# Editing a nanobody against a Streptomyces zinc-finger domain-containing protein

The target is a zinc-finger domain-containing protein from Streptomyces, possibly just one domain of it.

Target sequence: MPCTRYRTAITAHIEGDPLPQGVTEEELVTHLTACPDCTRWSKRLRALREATDDLLRRRRSGAPAKPV

Starting nanobody, numbered sequentially along the chain: QVQLVESGGGLVQAEGSLRLSCLVSGDIFFFFSWGWYRQAPGKQREFVARINDRDTTEYADSVRGRFTISKDNSKKTLYLQMGSLQPEDTAVYYCRLEESSKYWGQGTQVTVSS

Co-folded model of the target and the binder:
Amino acid sequence: MPCTRYRTAITAHIEGDPLPQGVTEEELVTHLTACPDCTRWSKRLRALREATDDLLRRRRSGAPAKPV
Amino acid sequence: QVQLVESGGGLVQAEGSLRLSCLVSGDIFFFFSWGWYRQAPGKQREFVARINDRDTTEYADSVRGRFTISKDNSKKTLYLQMGSLQPEDTAVYYCRLEESSKYWGQGTQVTVSS
């Protein structure tokens, strides 16, 4: 029922952090199979994370600015 | 609920190749980790390979260098490319959702003849 608790768990999973107390991986699987809103939210969060990671990777590969 | 359906098993000669597929129903495929396991007659089920949501892979030592796990999020499909097959690779191969004890496929038979 409380999507807020599972959204915290989704964020932790995407970040590679431990799940919050009281949320197991089995429960997270069950919730995402049963809750379209949280599934949709997880897709958006994953896409944002991937875009951020790609931007940071491009900055670390750091081609110097060309003079005009 | 999530369903997993393996396909691509069959009879193949030693040194041959085979590609297994596991079709996953459900919109959660991209989020979780997926694995392949196998069970030979009279033996316990054993880990073969797994892939996580960031495409990090892990292999059992017995298959490293010969098998390749991959996935396609748009098709919700997990793959196992098996090369250099040997008779000891003969088993039923199962796909699995790694974060759960409940979700396994029904298995697909792979038989490698000498």

All structures and changes in binding described here are computed, and none has been checked by experiment.

## 1. S100L

The binder's S100, in CDR3, hydrogen-bonds to the target's E26 and rests against V29. Given S100L, the model expects much weaker binding than for the reference, the best design so far, which remains the starting nanobody.

Leucine touches the target's E25, E26 and V29 but has no hydroxyl to offer E26. The backbone of the binder's S101 also loses its bond to that glutamate. Trading hydrogen bonds for a greasy group beside acidic residues probably accounts for the loss.

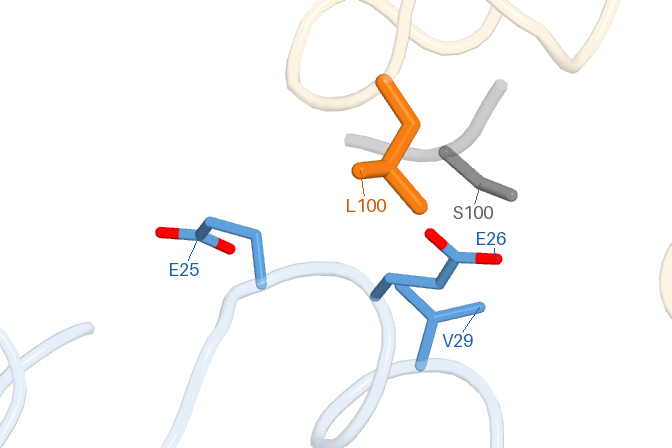
S100L beside the target's E25, E26 and V29, with the old side chain in gray, the new one in orange and target residues in blue. Each close-up shows one of several predicted models, with close polar atoms joined by dashes; the discussion ignores those that don't recur across predictions.

## 2. F31L

In CDR1, the binder's F31 lies against the target's I10, H13, I14, L32 and S42, and its backbone hydrogen-bonds to H13. In a word, the prediction for F31L is "better", and this candidate becomes the reference.

Leucine keeps the backbone bond and touches only H13 and I14, while the binder's F32 gains contact with H13. A smaller hydrophobic side chain may let the loop settle more comfortably. A longer list of contacts need not mean a better fit.

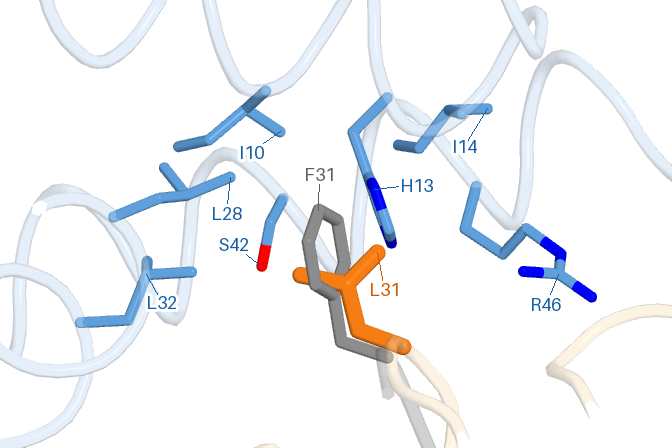
F31L with the target's I10, H13, I14, L28, L32, S42 and R46.

## 3. R54Y

The binder's R54, in CDR2, hydrogen-bonds to the backbone of the target's I14 and sits near the like charge of the target's R49. With R54Y, modelled binding holds about steady, and the reference is unchanged.

Tyrosine preserves the bond to I14 and leans on the target's R46 and R49. Removing a repulsion and adding contact sounds helpful, but the position may be exposed enough that neither matters much.

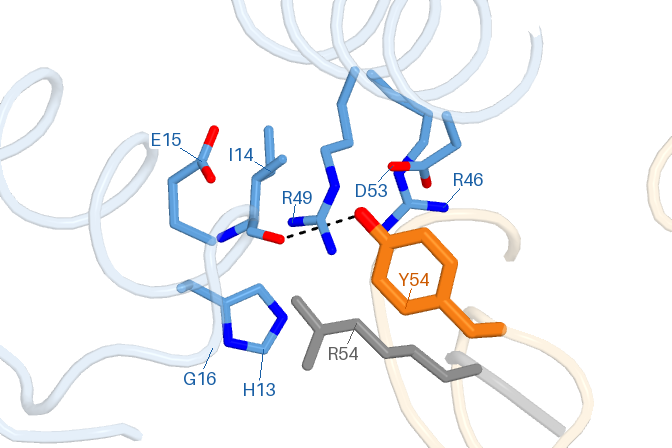
R54Y among target residues including I14, R46 and R49.

## 4. L97P

The binder's L97, at the base of CDR3, makes hydrophobic contact with the target's V29. The predicted effect of L97P is severely detrimental, so leucine stays.

The model cannot place this candidate on the target reliably, leaving no contacts to interpret. Proline restricts the backbone and lacks an amide hydrogen, so it may distort the start of the loop as well as removing leucine's reach.

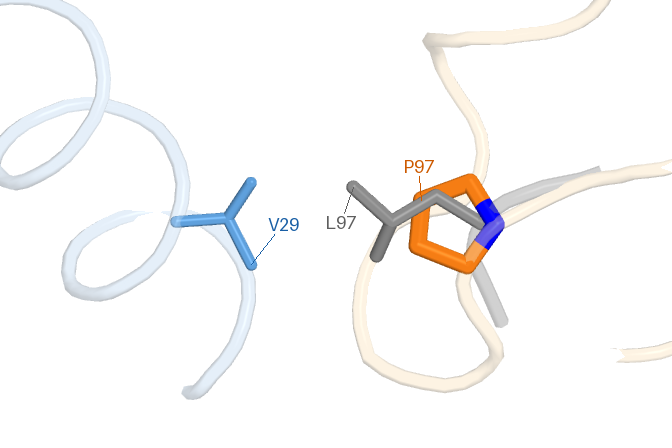
L97P and the target's V29.

## 5. S100L

This edit returns, now on the reference carrying F31L, where the binder's S100 still bonds to the target's E26 and touches V29. Given S100L here, the model expects greatly diminished binding, and serine is kept.

Leucine again meets the target's E25, E26 and V29 without a hydrogen bond. The binder's K102 gains a salt bridge to E26, while its L97 loses contact with V29. The same result on two backgrounds suggests that the small, polar serine matters in itself.

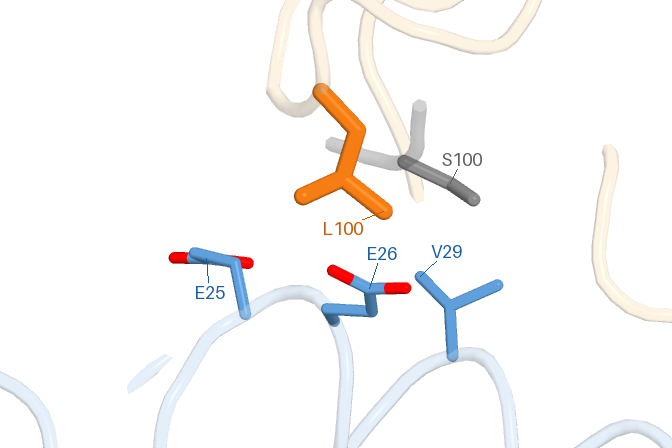
S100L on the F31L background, with the target's E25, E26 and V29.

## 6. S101T

The binder's S101, in CDR3, hydrogen-bonds through its backbone to the target's E26. The one-word forecast for S101T is "neutral", and the reference stands.

Threonine retains the backbone bond and adds a side-chain bond to E26. An exposed hydrogen bond often replaces one made to water, which may be why it brings no clear gain.

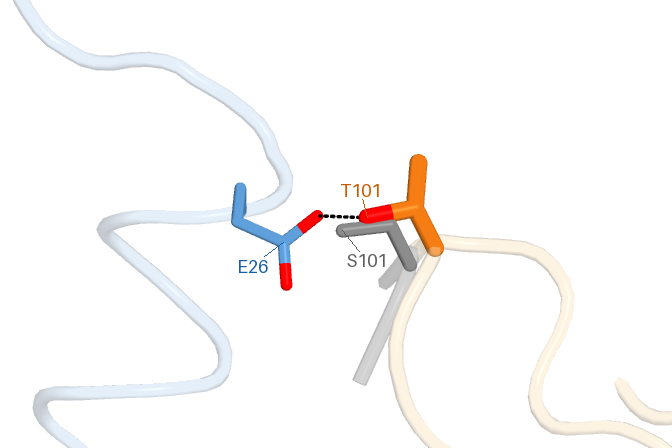
S101T next to the target's E26.

## 7. L97V

This edit shortens the binder's L97, which rests on the target's V29. With L97V, binding drops according to the model, and the edit is set aside.

Valine only grazes V29. The binder's Q1 gains a backbone bond to the target's T33, and its K102 touches E26, but these do not compensate. Valine is hydrophobic too, so the likely shortfall is reach.

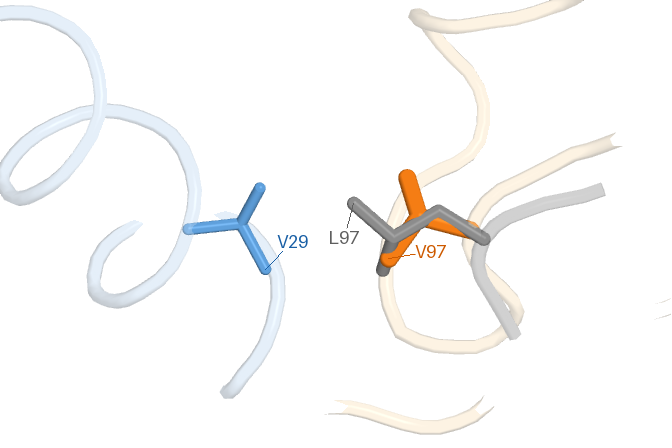
L97V and the target's V29.

## 8. E99K

The binder's E99, in CDR3, touches the target's E25, putting like charges close together. The computed effect of E99K is strongly unfavorable, and the reference keeps its glutamate.

Lysine still touches E25 but forms no salt bridge with it. The binder's I28 gains contact with the target's V29, and the backbone of its K102 bonds to E26. These contacts do not explain the loss, but they do show that reversing a charge does not guarantee an ion pair.

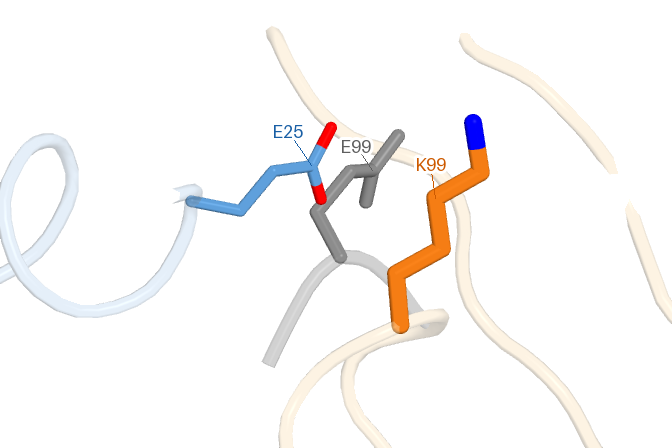
E99K near the target's E25, with the old binder laid onto the new pose.

## 9. Y103W

At the end of CDR3, the binder's Y103 lies against the target's V29 and T33. Given Y103W, the model expects weaker binding, so tyrosine remains.

Tryptophan leaves T33 and scarcely reaches V29. Despite being larger, its ring system makes less contact, probably because it cannot lie against the helix at the same angle.

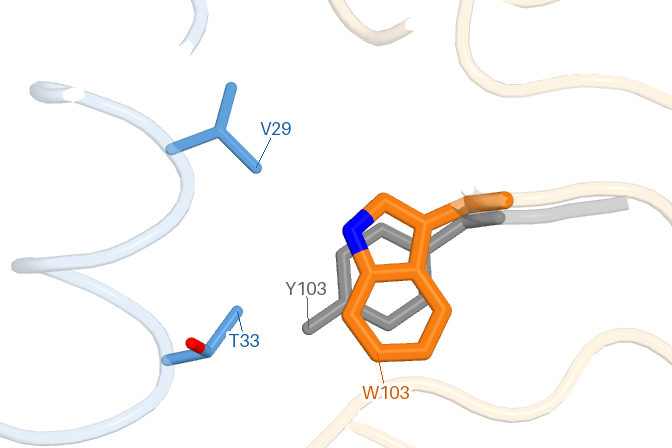
Y103W with the target's V29 and T33.

## 10. L97H

Here a polar ring replaces the binder's L97, the hydrophobic partner of the target's V29. The predicted verdict on L97H is "much worse", and it is not carried forward.

Histidine leaves V29 to touch and hydrogen-bond with the target's H13, and the whole binder shifts. The binder's L31 loses its side-chain contacts with H13 and I14, and its F32 parts from the target's L28. The new bond seems to come at the expense of CDR1's fit.

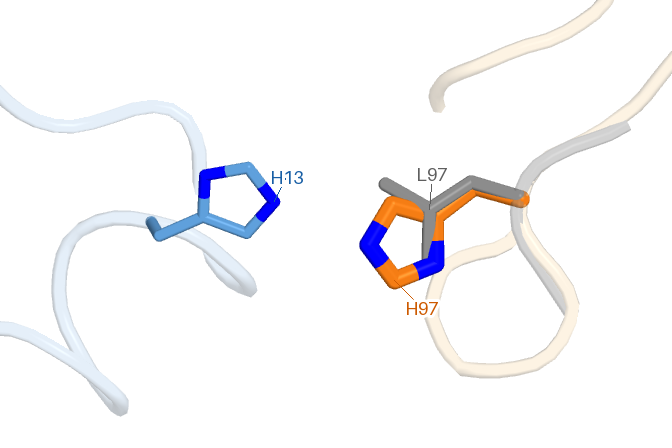
L97H beside the target's H13, with the old binder laid onto the new pose.

## 11. R54K

The binder's R54 bonds to the backbone of the target's I14, with the target's R49 nearby. With R54K, modelled binding stays about level, and arginine is retained.

Lysine keeps the bond to I14 and no longer sits close to R49. Arginine, tyrosine and lysine all supply that bond and perform alike, suggesting a position tolerant of quite different donors.

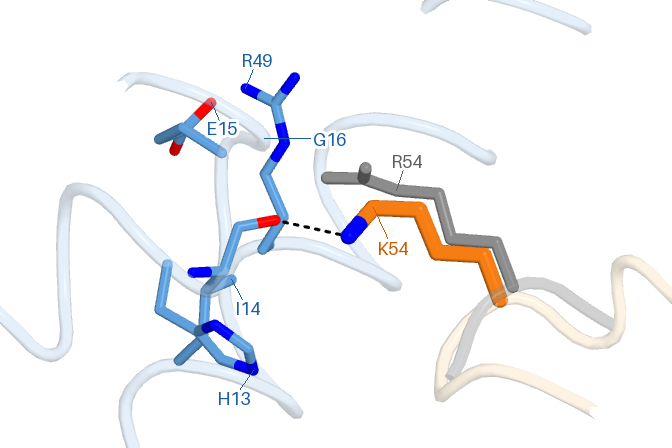
R54K among target residues including I14 and R49.

## 12. D27N

In CDR1, the binder's D27 touches the target's K43 and forms a salt bridge with it. The predicted effect of D27N is roughly neutral, leaving the reference as it is.

Asparagine gives up K43 and just brushes the target's T39. The salt bridge therefore appears to contribute little, as is common for ion pairs surrounded by water.

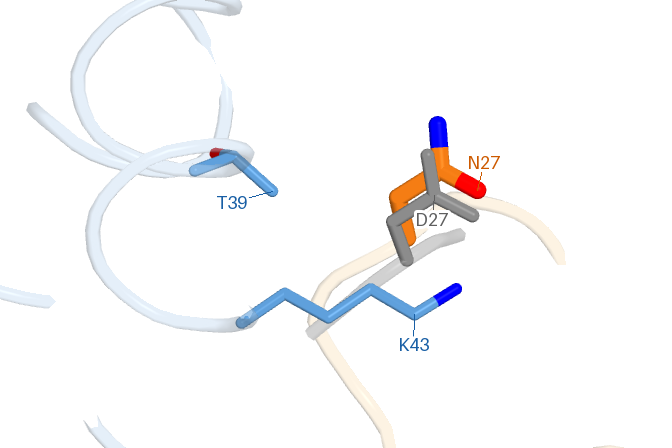
D27N with the target's T39 and K43.

## 13. S100Y

This candidate places an aromatic ring at the binder's S100, which bonds to the target's E26 and touches V29. Given S100Y, the model expects far poorer binding, and serine stays.

Tyrosine contacts the target's E25, E26 and V29, but the bonds to E26 from both position 100 and the backbone of the binder's S101 disappear. Its hydroxyl is presumably too far out to stand in for serine's. As with leucine, bulk seems a poor substitute for a short, well-placed donor.

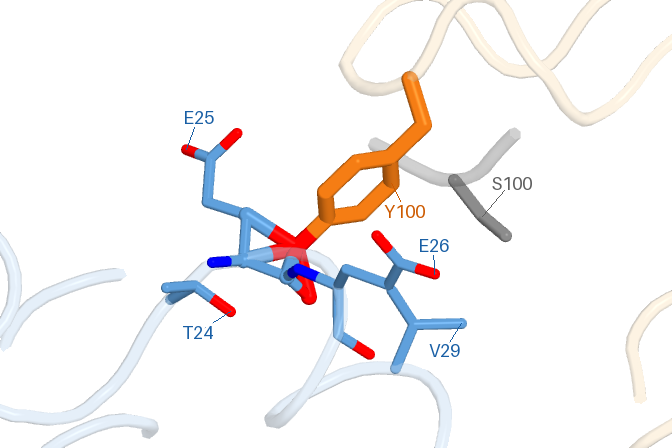
S100Y with the target's T24, E25, E26 and V29.

## 14. L97F

This edit enlarges the binder's L97, which contacts the target's V29, while keeping it hydrophobic. Summed up briefly, the prediction for L97F is "far worse", so the reference holds.

Phenylalanine still touches V29, but the binder's Y103 no longer does. Backbone hydrogen bonds are also lost from the binder's S101 to the target's E26 and from the binder's D53 to the target's R46. The ring may preserve its own contact while pushing other residues out of place.

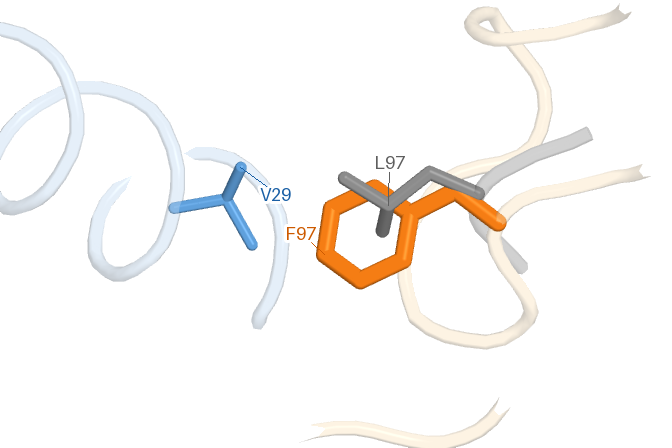
L97F and the target's V29.

## 15. L97W

A still larger ring now replaces the binder's L97 opposite the target's V29. With L97W, modelled binding falls sharply, and leucine is kept.

Tryptophan reaches both V29 and T33 of the target, while the binder's E99 touches H13 and moves away from the charge of E25. These contacts alone do not explain the drop. Taken with the other replacements, the result suggests a site that needs leucine's particular size and shape.

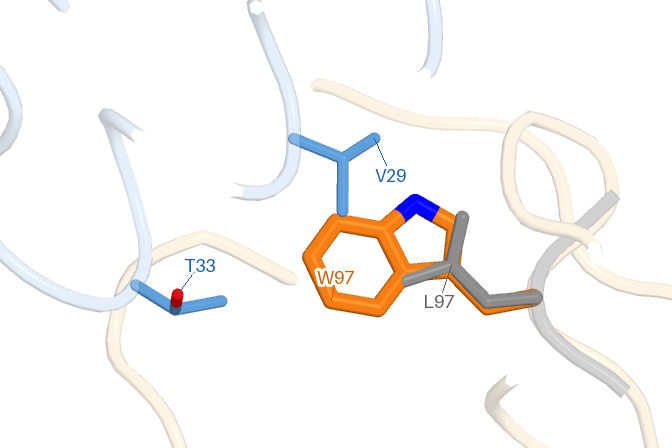
L97W with the target's V29 and T33.

## 16. I28A

The binder's I28, in CDR1, sits against the target's L32. The computed effect of I28A is highly detrimental, and isoleucine remains.

Alanine makes only glancing contact with the target's L32 and T39. The binder's L31 picks up L32 and S42, but its D27 loses K43 and its F32 loses H13. Isoleucine probably both covers a hydrophobic patch and holds the loop in position.

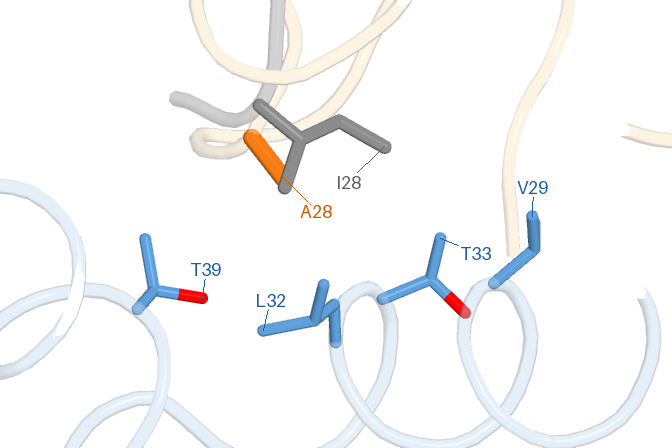
I28A with the target's V29, L32, T33 and T39.

## 17. F30I

The binder's F30, also in CDR1, lies along the target's S42, K43 and R46. Given F30I, the model expects improved binding, and this candidate becomes the reference, with F31L retained.

Isoleucine keeps contact with K43 and R46 and adds a backbone hydrogen bond to R46. The side chain of the binder's L31 moves from the target's H13 and I14 to S42 and K43, and the binder's R54 bonds to the backbone of the target's E15. Removing the ring may let the loop sit closer to the helix carrying R46.

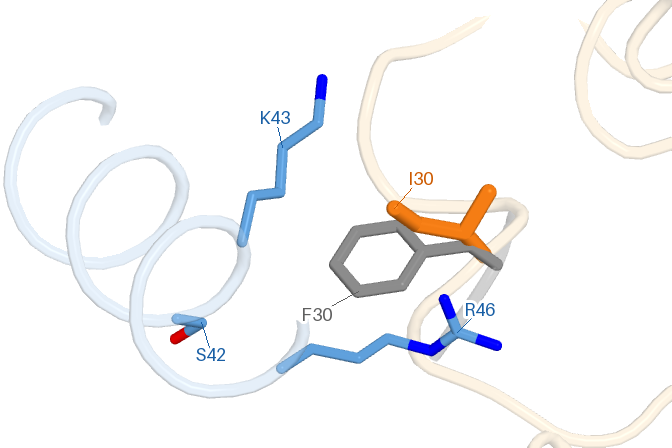
F30I beside the target's S42, K43 and R46.

## 18. E99Q

In this reference, the binder's E99 touches the target's H13 and E25, still close to the negative charge of the latter. In a word, the prediction for E99Q is "better", and the edit is carried forward.

Glutamine keeps the contact with E25 and gives up H13. It likely relieves the repulsion while preserving glutamate's size and shape. Lysine, tried on the earlier reference, also removed the negative charge, so the benefit seems to depend on a neutral side chain of similar length.

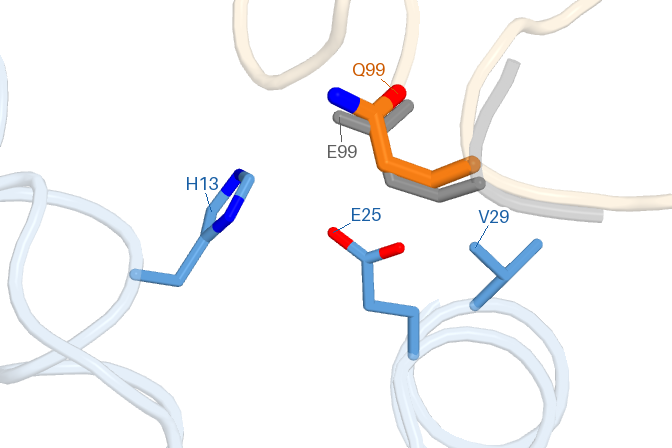
E99Q with the target's H13, E25 and V29.

## The final design

The best design overall carries F30I/F31L/E99Q. It is predicted to bind far better than the starting nanobody, and its interface is modelled with confidence.

Final sequence: QVQLVESGGGLVQAEGSLRLSCLVSGDIFILFSWGWYRQAPGKQREFVARINDRDTTEYADSVRGRFTISKDNSKKTLYLQMGSLQPEDTAVYYCRLEQSSKYWGQGTQVTVSS

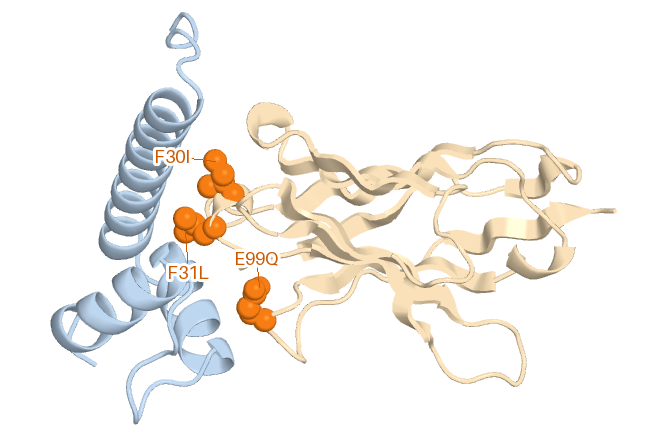
The whole final complex, with the target in pale blue, the binder in pale orange and the side chains that differ from the start as orange spheres.

## What this target wants from a binder

The predictions favor closely fitted hydrophobic side chains over the target's V29, L32 and T33. On the binder, that means isoleucine at 28, leucine at 97 and tyrosine at 103. The binder's F32 also covers this patch, though it is never varied. At binder positions 30 and 31, near the target's H13, K43 and R46, isoleucine and leucine are preferred to phenylalanine, with the backbone making the hydrogen bonds.

Facing the target's acidic E25 and E26, the predictions favor neutral, polar binder residues: glutamine at 99, serine at 100, and serine or threonine at 101. Binder positions 27 and 54 appear more forgiving, and neither needs its charge in the candidates tried.

They argue against bulk at 100, lysine at 99, alanine at 28, tryptophan at 103, and any of the smaller, larger, polar or rigid replacements tried for leucine at 97.